# Fitting a nanobody to the helical face of a DUF5069 protein

An arginine stood out at this site on a DUF5069 domain-containing protein from Rubritalea, placing a positive charge among the small, nonpolar side chains of a helix. A second helical stretch offered alanine, valines and a glutamate. The binder was a 114-residue nanobody, numbered sequentially along its chain and not by an antibody scheme.

Target sequence: MAENITFPRSSKDEIDELPYFLRMCHKIRLRAVGELHQDYHKNLGKVLDLYTCQLLKIEYASLVEAIVTQGLDDQGALDWAYENGVKPESPQKDWWCSFARNLGFRDHLSERLADRKKTAGLAHRNDICSFFDFMDAEEGR

Starting nanobody: QVQLQESGGGLVQAGGSLRLSCAASGSISIIYYLGWYRQAPGKQREFVAISLGDDTFYAGSVKGRFTISRDNAKNTVYLQMNSLEPEDTAVYYCNVVLRGQQYWGQGTQVTVSA

Here is the predicted structure of the unmutated complex.
């Protein structure tokens, strides 16, 4: 790495068997102290951040406010989300988790994933099949 | 330690506009979280708009009508409120979070008449 970058934690990290939520919260905390690299700024509250908030039936802005003003840790943020939205249950939770883990695989974003791999010099990596895989590879995981 | 002072509140007709200002006692360039909140009589205080650095987020009730901004050179936070409705009547508060601590202004009254 040419510069010292603090990456958000992996999209694959889970809390209560939900992927991505921990990464979303970590990006908020990093942004709130000026440590989130600028490449991540334009997607805050969009794409997987938005999809996660839709699952939990919360507003992204409300989650940002809660985490930052209350100093919520990961479990505190999840508890807040369940209290202010919904706790997802099977089978809908399972369907959503499969959707998130496979985003970019044989779906409407597959060409974008291929383009991102090409631009990043990762076109040869056939083990990168989703945006979760891509983010890990791009961040040195 | 941050001291905040709001100004710009007042009485306005429905459909009108106001710009609130919040003057900070120190540099806001190192303060990444800035927020505007409001509290109507008999209701809990609610956030209205948030600035995380240059990124802005809004409560659904004000999205498209209100804009938060900052001027680091003047150490001032703004809330531009357009298309005001009687339901926007409240005391508006400026808030910052610095090193885990919240700082609040005294509030400024906004009253929107029908």

Every structure and every verdict on binding here came from prediction, not measurement.

At the start, the binder's CDR2 reached the target's R31 through L52 and D55, and met the second helix through I50 and F57. In CDR1, Y32 lay against target A32, V33 and G34, and Y33 against V68 and T69. Framework residues Y37 and F47 touched target E65, while V97 and Q102 in CDR3 met V68 and T69, respectively. Each variant was built on and compared with the best design so far, called the working design.

## 1. D54Y

The D54Y variant was predicted to lose affinity for the target. Binder position 54, in CDR2, only grazed target R31, whether as aspartate or as tyrosine. The ring gained no packing, and removing a negative charge near an arginine may have cost some attraction. The starting sequence remained the working design.

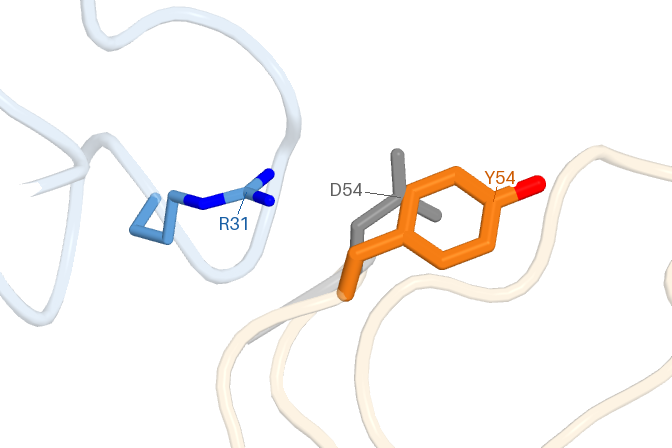
D54Y beside target R31, with the old side chain in gray, the new one in orange and the target in blue. Only one of the repeated predictions is pictured each time, with dashes for its possible hydrogen bonds; a bond that most other predictions lack is treated as absent in the text.

## 2. Y32H/D55S

Following Y32H/D55S, the modelled complex was more stable. In CDR1, histidine covered the same target residues as tyrosine had: A32, V33 and G34. In CDR2, serine gave up the aspartate's salt bridge to target R31 and only brushed R31, H41 and L44. That salt bridge was evidently dispensable, but the contacts did not explain the gain, and neither substitution could be credited alone. Both entered the working design.

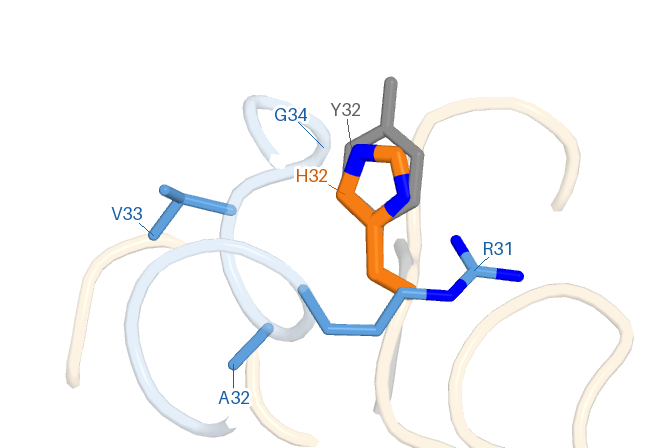
Y32H with target R31, A32, V33 and G34.

## 3. Y58S

With Y58S, the binder was predicted to hold the target more strongly. This CDR2 position made only glancing contact with target A61, before and after. The changes appeared nearby: binder I50 gained packing on A61 and V64 while leaving E65, and binder L52 picked up I28 while losing its backbone hydrogen bond to R31. Removing the bulky ring may have let the loop settle against nonpolar surface. S58 was carried forward.

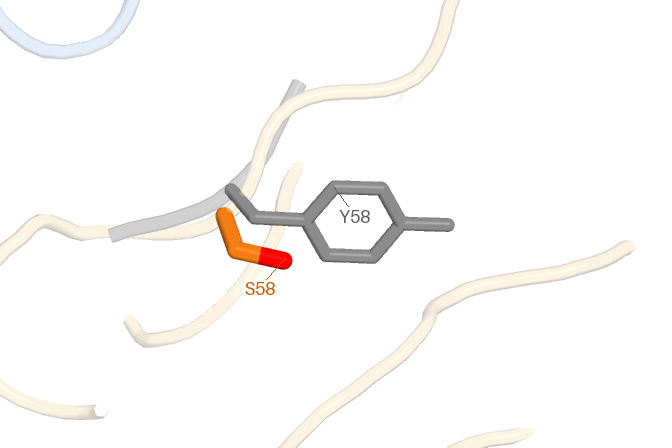
Y58S, with no target residue close enough to be drawn.

## 4. Y33T/L52I

When Y33T/L52I was made, predicted binding was poorer. The CDR1 tyrosine had spanned target E65, V68 and T69, whereas the short threonine reached only V68. In CDR2, isoleucine kept target R31 and A32 but traded I28 for V64. Binder H32 also slipped off V33 and G34. New contacts elsewhere, including a hydrogen bond from binder S55 to R31, did not compensate. Lost reach at position 33 was a plausible cause, though not an isolated one, and the pair was dropped.

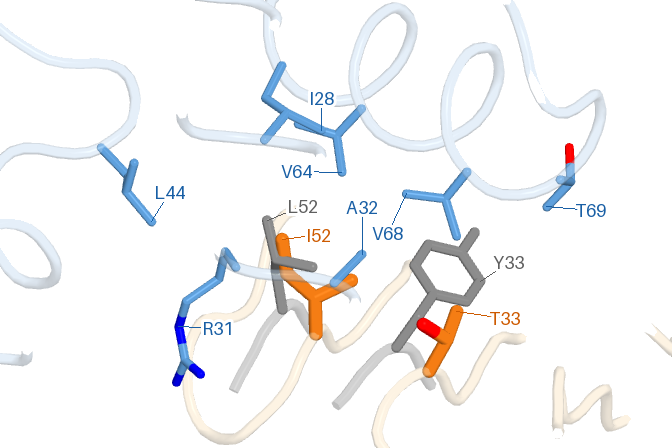
L52I and Y33T among target I28, R31, A32, V64, V68 and T69.

## 5. L52M

L52M left the binder about as potent as the working design in predicted binding. Like leucine, methionine lay against target R31 and A32. It exchanged I28 for V64 and made a backbone hydrogen bond to R31. Binder S55 also bonded to R31, while binder Y33 lost E65. A flexible, nonpolar side chain of similar size seemed an even trade, and leucine stayed.

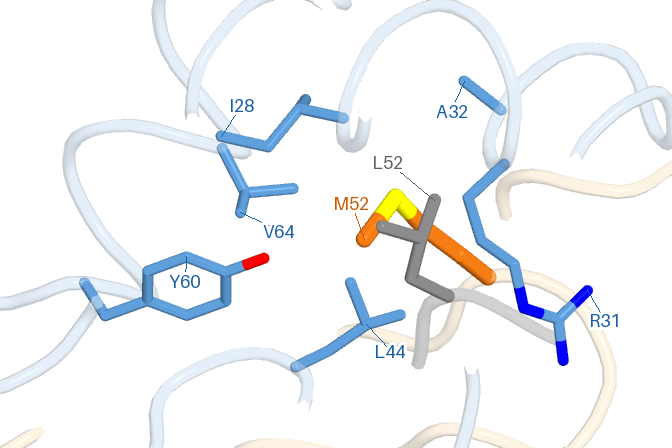
L52M with target I28, R31, A32 and V64.

## 6. F57R

The F57R variant was predicted to lose much of its affinity. The CDR2 phenylalanine had rested on target Y60 and A61, but with arginine the complex could not be modelled reliably, so there were no new contacts to read. A flexible, charged side chain was probably a poor replacement for a flat ring on this largely nonpolar patch. F57 was retained.

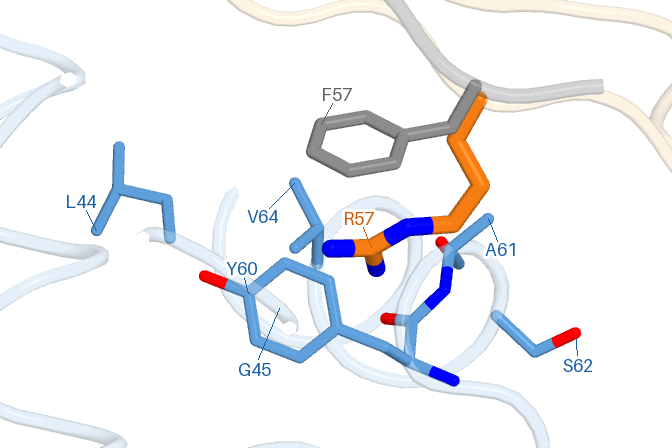
F57R laid onto the earlier design's pose, near target L44, Y60, A61 and V64.

## 7. I50V/V97Q

Following I50V/V97Q, the predicted complex was less stable. Valine, one carbon shorter than isoleucine, only skimmed target A61 and V64 from CDR2. In CDR3, glutamine still lay against target V68 and added a hydrogen bond to its backbone. Binder L52 regained its backbone bond to R31, but packing was lost between binder Y33 and E65, binder L52 and I28, and binder Q102 and T69. The added hydrogen bonds apparently could not repay the looser fit. Neither substitution was kept.

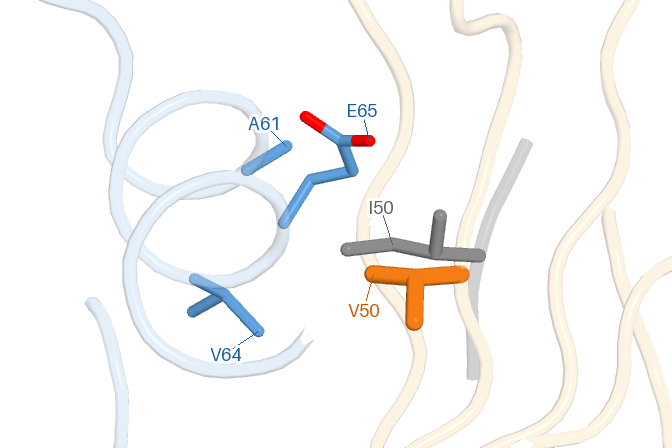
I50V facing target A61, V64 and E65.

## 8. H32E

With H32E, the binder was expected to bind about as strongly as before. Glutamate preserved this CDR1 position's packing on target A32, V33 and G34 and added a salt bridge to R31, while binder L52 lost I28. Exposed charges are already well solvated by water, which may be why pairing them brought no net benefit. Histidine remained in the working design.

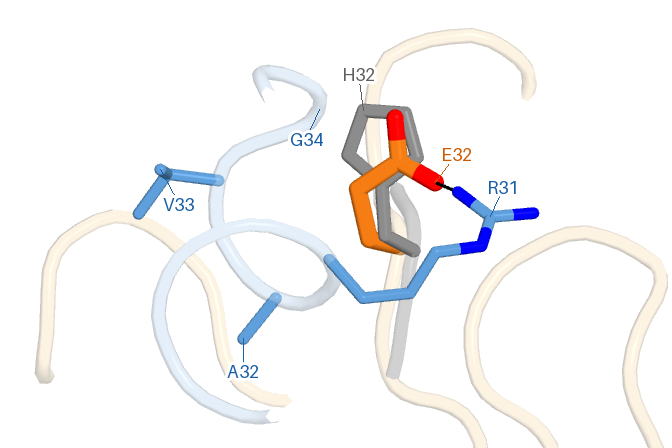
H32E alongside target R31, A32, V33 and G34.

## 9. L52S/S55R

Once L52S/S55R was made, binding was likely to be far poorer. In the working design, these CDR2 residues had done different jobs: leucine covered target I28, R31 and A32, and serine donated a hydrogen bond to the backbone of H41. The variant yielded no trustworthy arrangement of the two proteins. Serine removed nonpolar bulk, and arginine brought a positive charge near target R31. Either could have been responsible, and both were discarded.

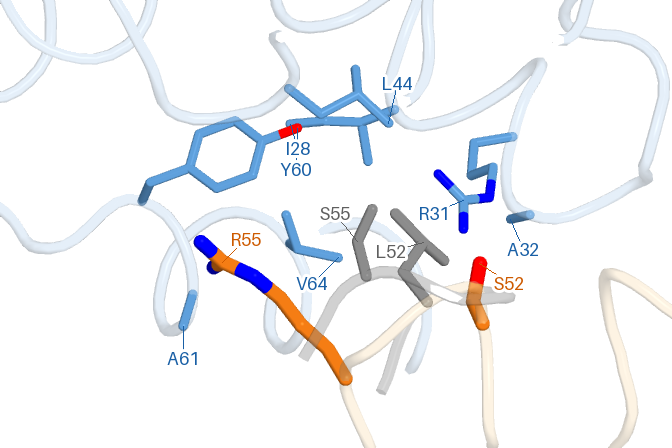
L52S and S55R near target I28, R31, A32 and L44.

## 10. A59H

A59H left predicted binding potency roughly level with that of the working design. The CDR2 alanine had just brushed target E59, and histidine brushed E59 and S62, while binder L52 lost its contact with I28. This position seemed to lie at the rim, where a larger side chain could fit without contributing much. Alanine was kept.

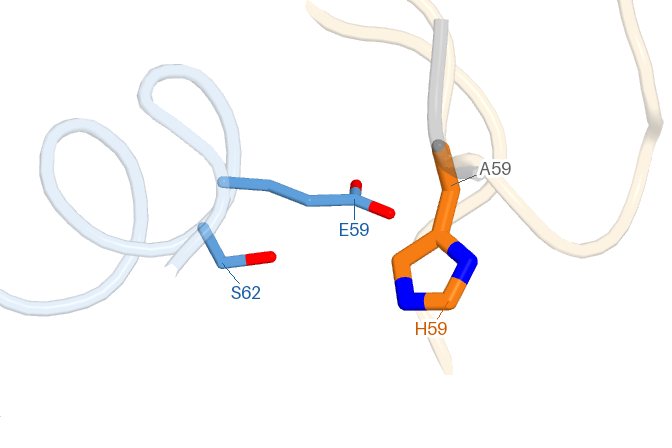
A59H next to target E59 and S62.

## 11. D54R/F57H

The D54R/F57H variant was predicted to suffer a large loss of affinity. Its placement on the target was too uncertain to assign contacts. Within CDR2, arginine reversed a charge at the edge of target R31, and histidine put a smaller, more polar ring where phenylalanine had met target Y60 and A61. The result agreed with F57R in suggesting a need for a hydrophobic ring, although charge repulsion could also have explained it. The working design was unchanged.

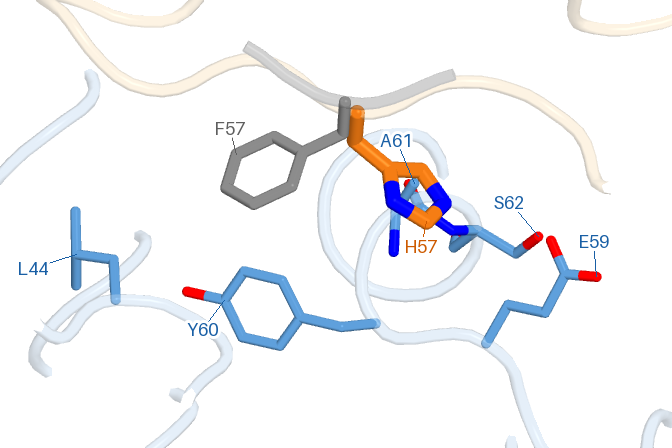
F57H laid onto the earlier design's pose, near target L44, Y60 and A61.

## 12. I50L/V97G

Following I50L/V97G, the computed complex was less stable. Leucine in CDR2 maintained packing on target A61 and V64 and added E65. Glycine in CDR3 lost the valine's hold on target V68, and binder Q102 lost its hydrogen bond to the backbone of T69. The contacts pointed toward the glycine, which removed a side chain and may have loosened the loop, but it was not tested alone. The pair was set aside.

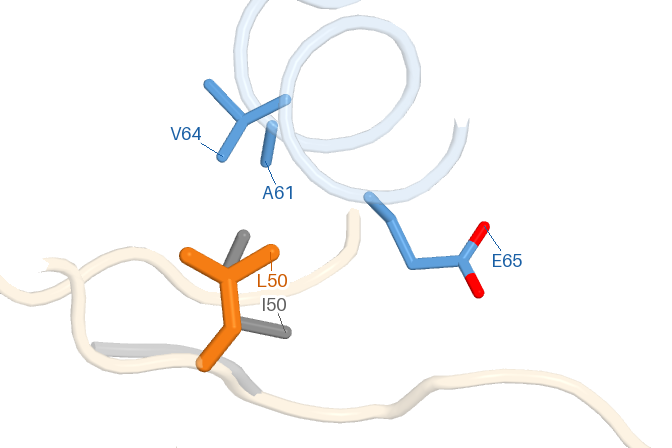
I50L against target A61, V64 and E65.

## 13. F57W/G100W

With F57W/G100W, the binder was predicted to bind more strongly. In CDR2, tryptophan kept the phenylalanine's contacts with target Y60 and A61 and extended to L44. In CDR3, glycine had made no consistent contact, whereas tryptophan lay across target R29, V33 and V68, bridging the two helical stretches. Binder Y33 also gained V64, though binder G60 lost a backbone hydrogen bond to E59. Burial of more nonpolar surface probably drove the gain, but the share of each ring was unknown. Both joined the working design.

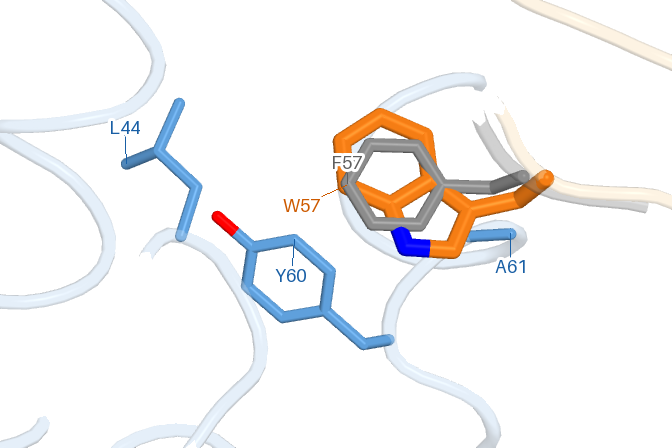
F57W with target L44, Y60 and A61.

## 14. Y33I/D54T

When Y33I/D54T was made, expected binding was much poorer, and no dependable model of the complex emerged. The CDR1 tyrosine had by now covered target V64, E65, V68 and T69, while the CDR2 aspartate only grazed R31. Isoleucine was hydrophobic but lacked the ring's length and breadth, making it the likelier culprit. Still, the lost charge at binder position 54 could have contributed. Neither was adopted.

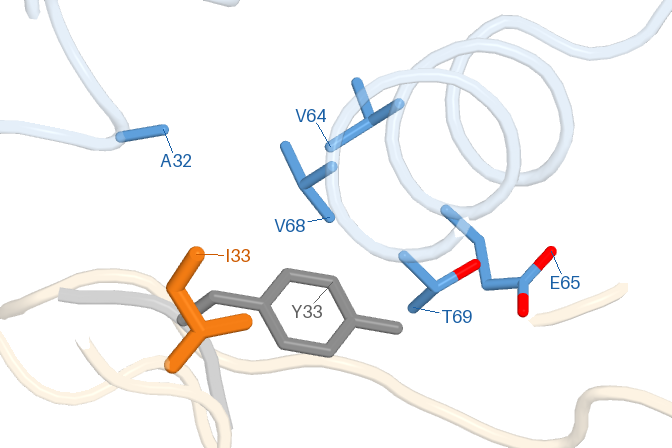
Y33I among target V64, E65, V68 and T69.

## 15. Y33R/W57F

Y33R/W57F rendered the binder far less potent in predicted binding, with no credible bound position. Returning to phenylalanine shrank the CDR2 ring that had reached target L44, Y60 and A61, but earlier designs had docked with it. Suspicion therefore fell mainly on binder R33. Arginine might in principle have paired with target E65, yet it probably could not replace the tyrosine's broad contact with V64, V68 and T69. Both aromatic residues stayed.

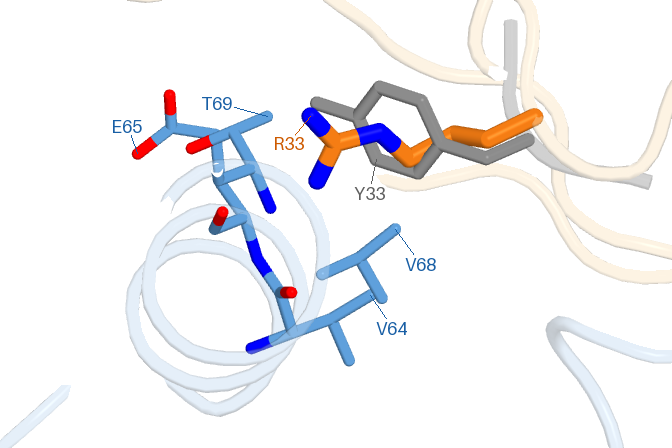
Y33R laid onto the earlier design's pose, near target V64, E65, V68 and T69.

## 16. I50V/D54Y

The I50V/D54Y variant was predicted to have far lower affinity. Binder I50 had been seated on target A61, V64 and E65, with D54 at the fringe of R31. The variant could not be placed with confidence. Each of these CDR2 substitutions had already appeared in a weaker variant, so thinner packing and a lost charge may have compounded one another. Both were rejected.

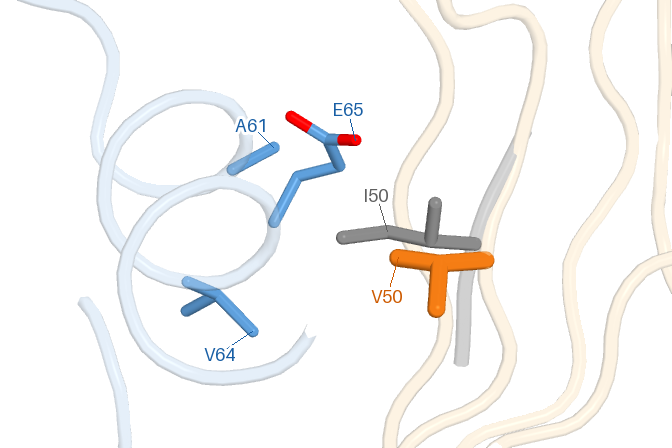
I50V laid onto the earlier design's pose, facing target A61, V64 and E65.

## 17. V97L

Following V97L, the modelled complex was less stable. The CDR3 valine had touched target V68 and T69, but leucine held only V68. Binder Y33 lost V64, although binder G60 recovered its backbone bond to E59. Since glutamine and glycine had also appeared here in weaker variants, the space seemed to suit valine's compact, branched shape. V97 was retained.

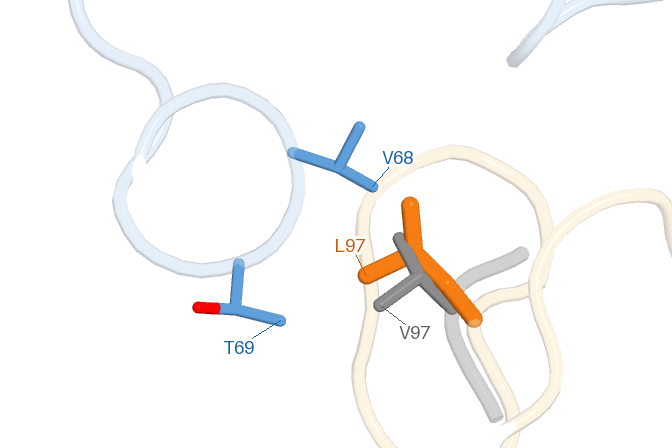
V97L beside target V68 and T69.

## The resulting design and what the predictions favored

The best design overall was variant 13, carrying Y32H/D55S/F57W/Y58S/G100W. Its interface was modelled with confidence, and its predicted binding was far better than that of the start.

Final nanobody: QVQLQESGGGLVQAGGSLRLSCAASGSISIIHYLGWYRQAPGKQREFVAISLGDSTWSAGSVKGRFTISRDNAKNTVYLQMNSLEPEDTAVYYCNVVLRWQQYWGQGTQVTVSA

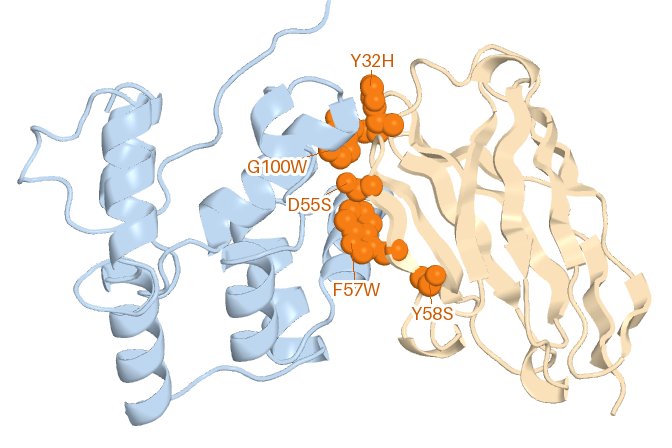
The whole final complex, with the target in pale blue, the binder in pale orange and side chains that differ from the start as orange spheres.

The predictions favored broad aromatic contacts: binder Y33 over target V64, E65, V68 and T69, W57 over L44, Y60 and A61, and W100 across R29, V33 and V68. Around these they favored closely fitted aliphatic residues, with binder I50 on target A61, V64 and E65, V97 on V68 and T69, and leucine or methionine at position 52 against R31 and A32.

Two polar anchors in the final model, binder Y37 to target E65 and Q102 to the backbone of T69, were never varied. Neither was binder F47, which lay on A61, S62 and E65. The rim was more permissive: binder position 32 accepted glutamate as well as histidine, which in the final model hydrogen-bonded to target E3, and serine suited positions 55 and 58.

The predictions argued against replacing binder Y33 or D54, putting a polar side chain at 57, shrinking 50 or 52, and resizing 97, although much of that evidence came from paired substitutions. Every variant that introduced an arginine fared much worse, and salt bridges to target R31 brought no evident advantage. Above all, the predictions favored well-shaped nonpolar packing across both helical stretches.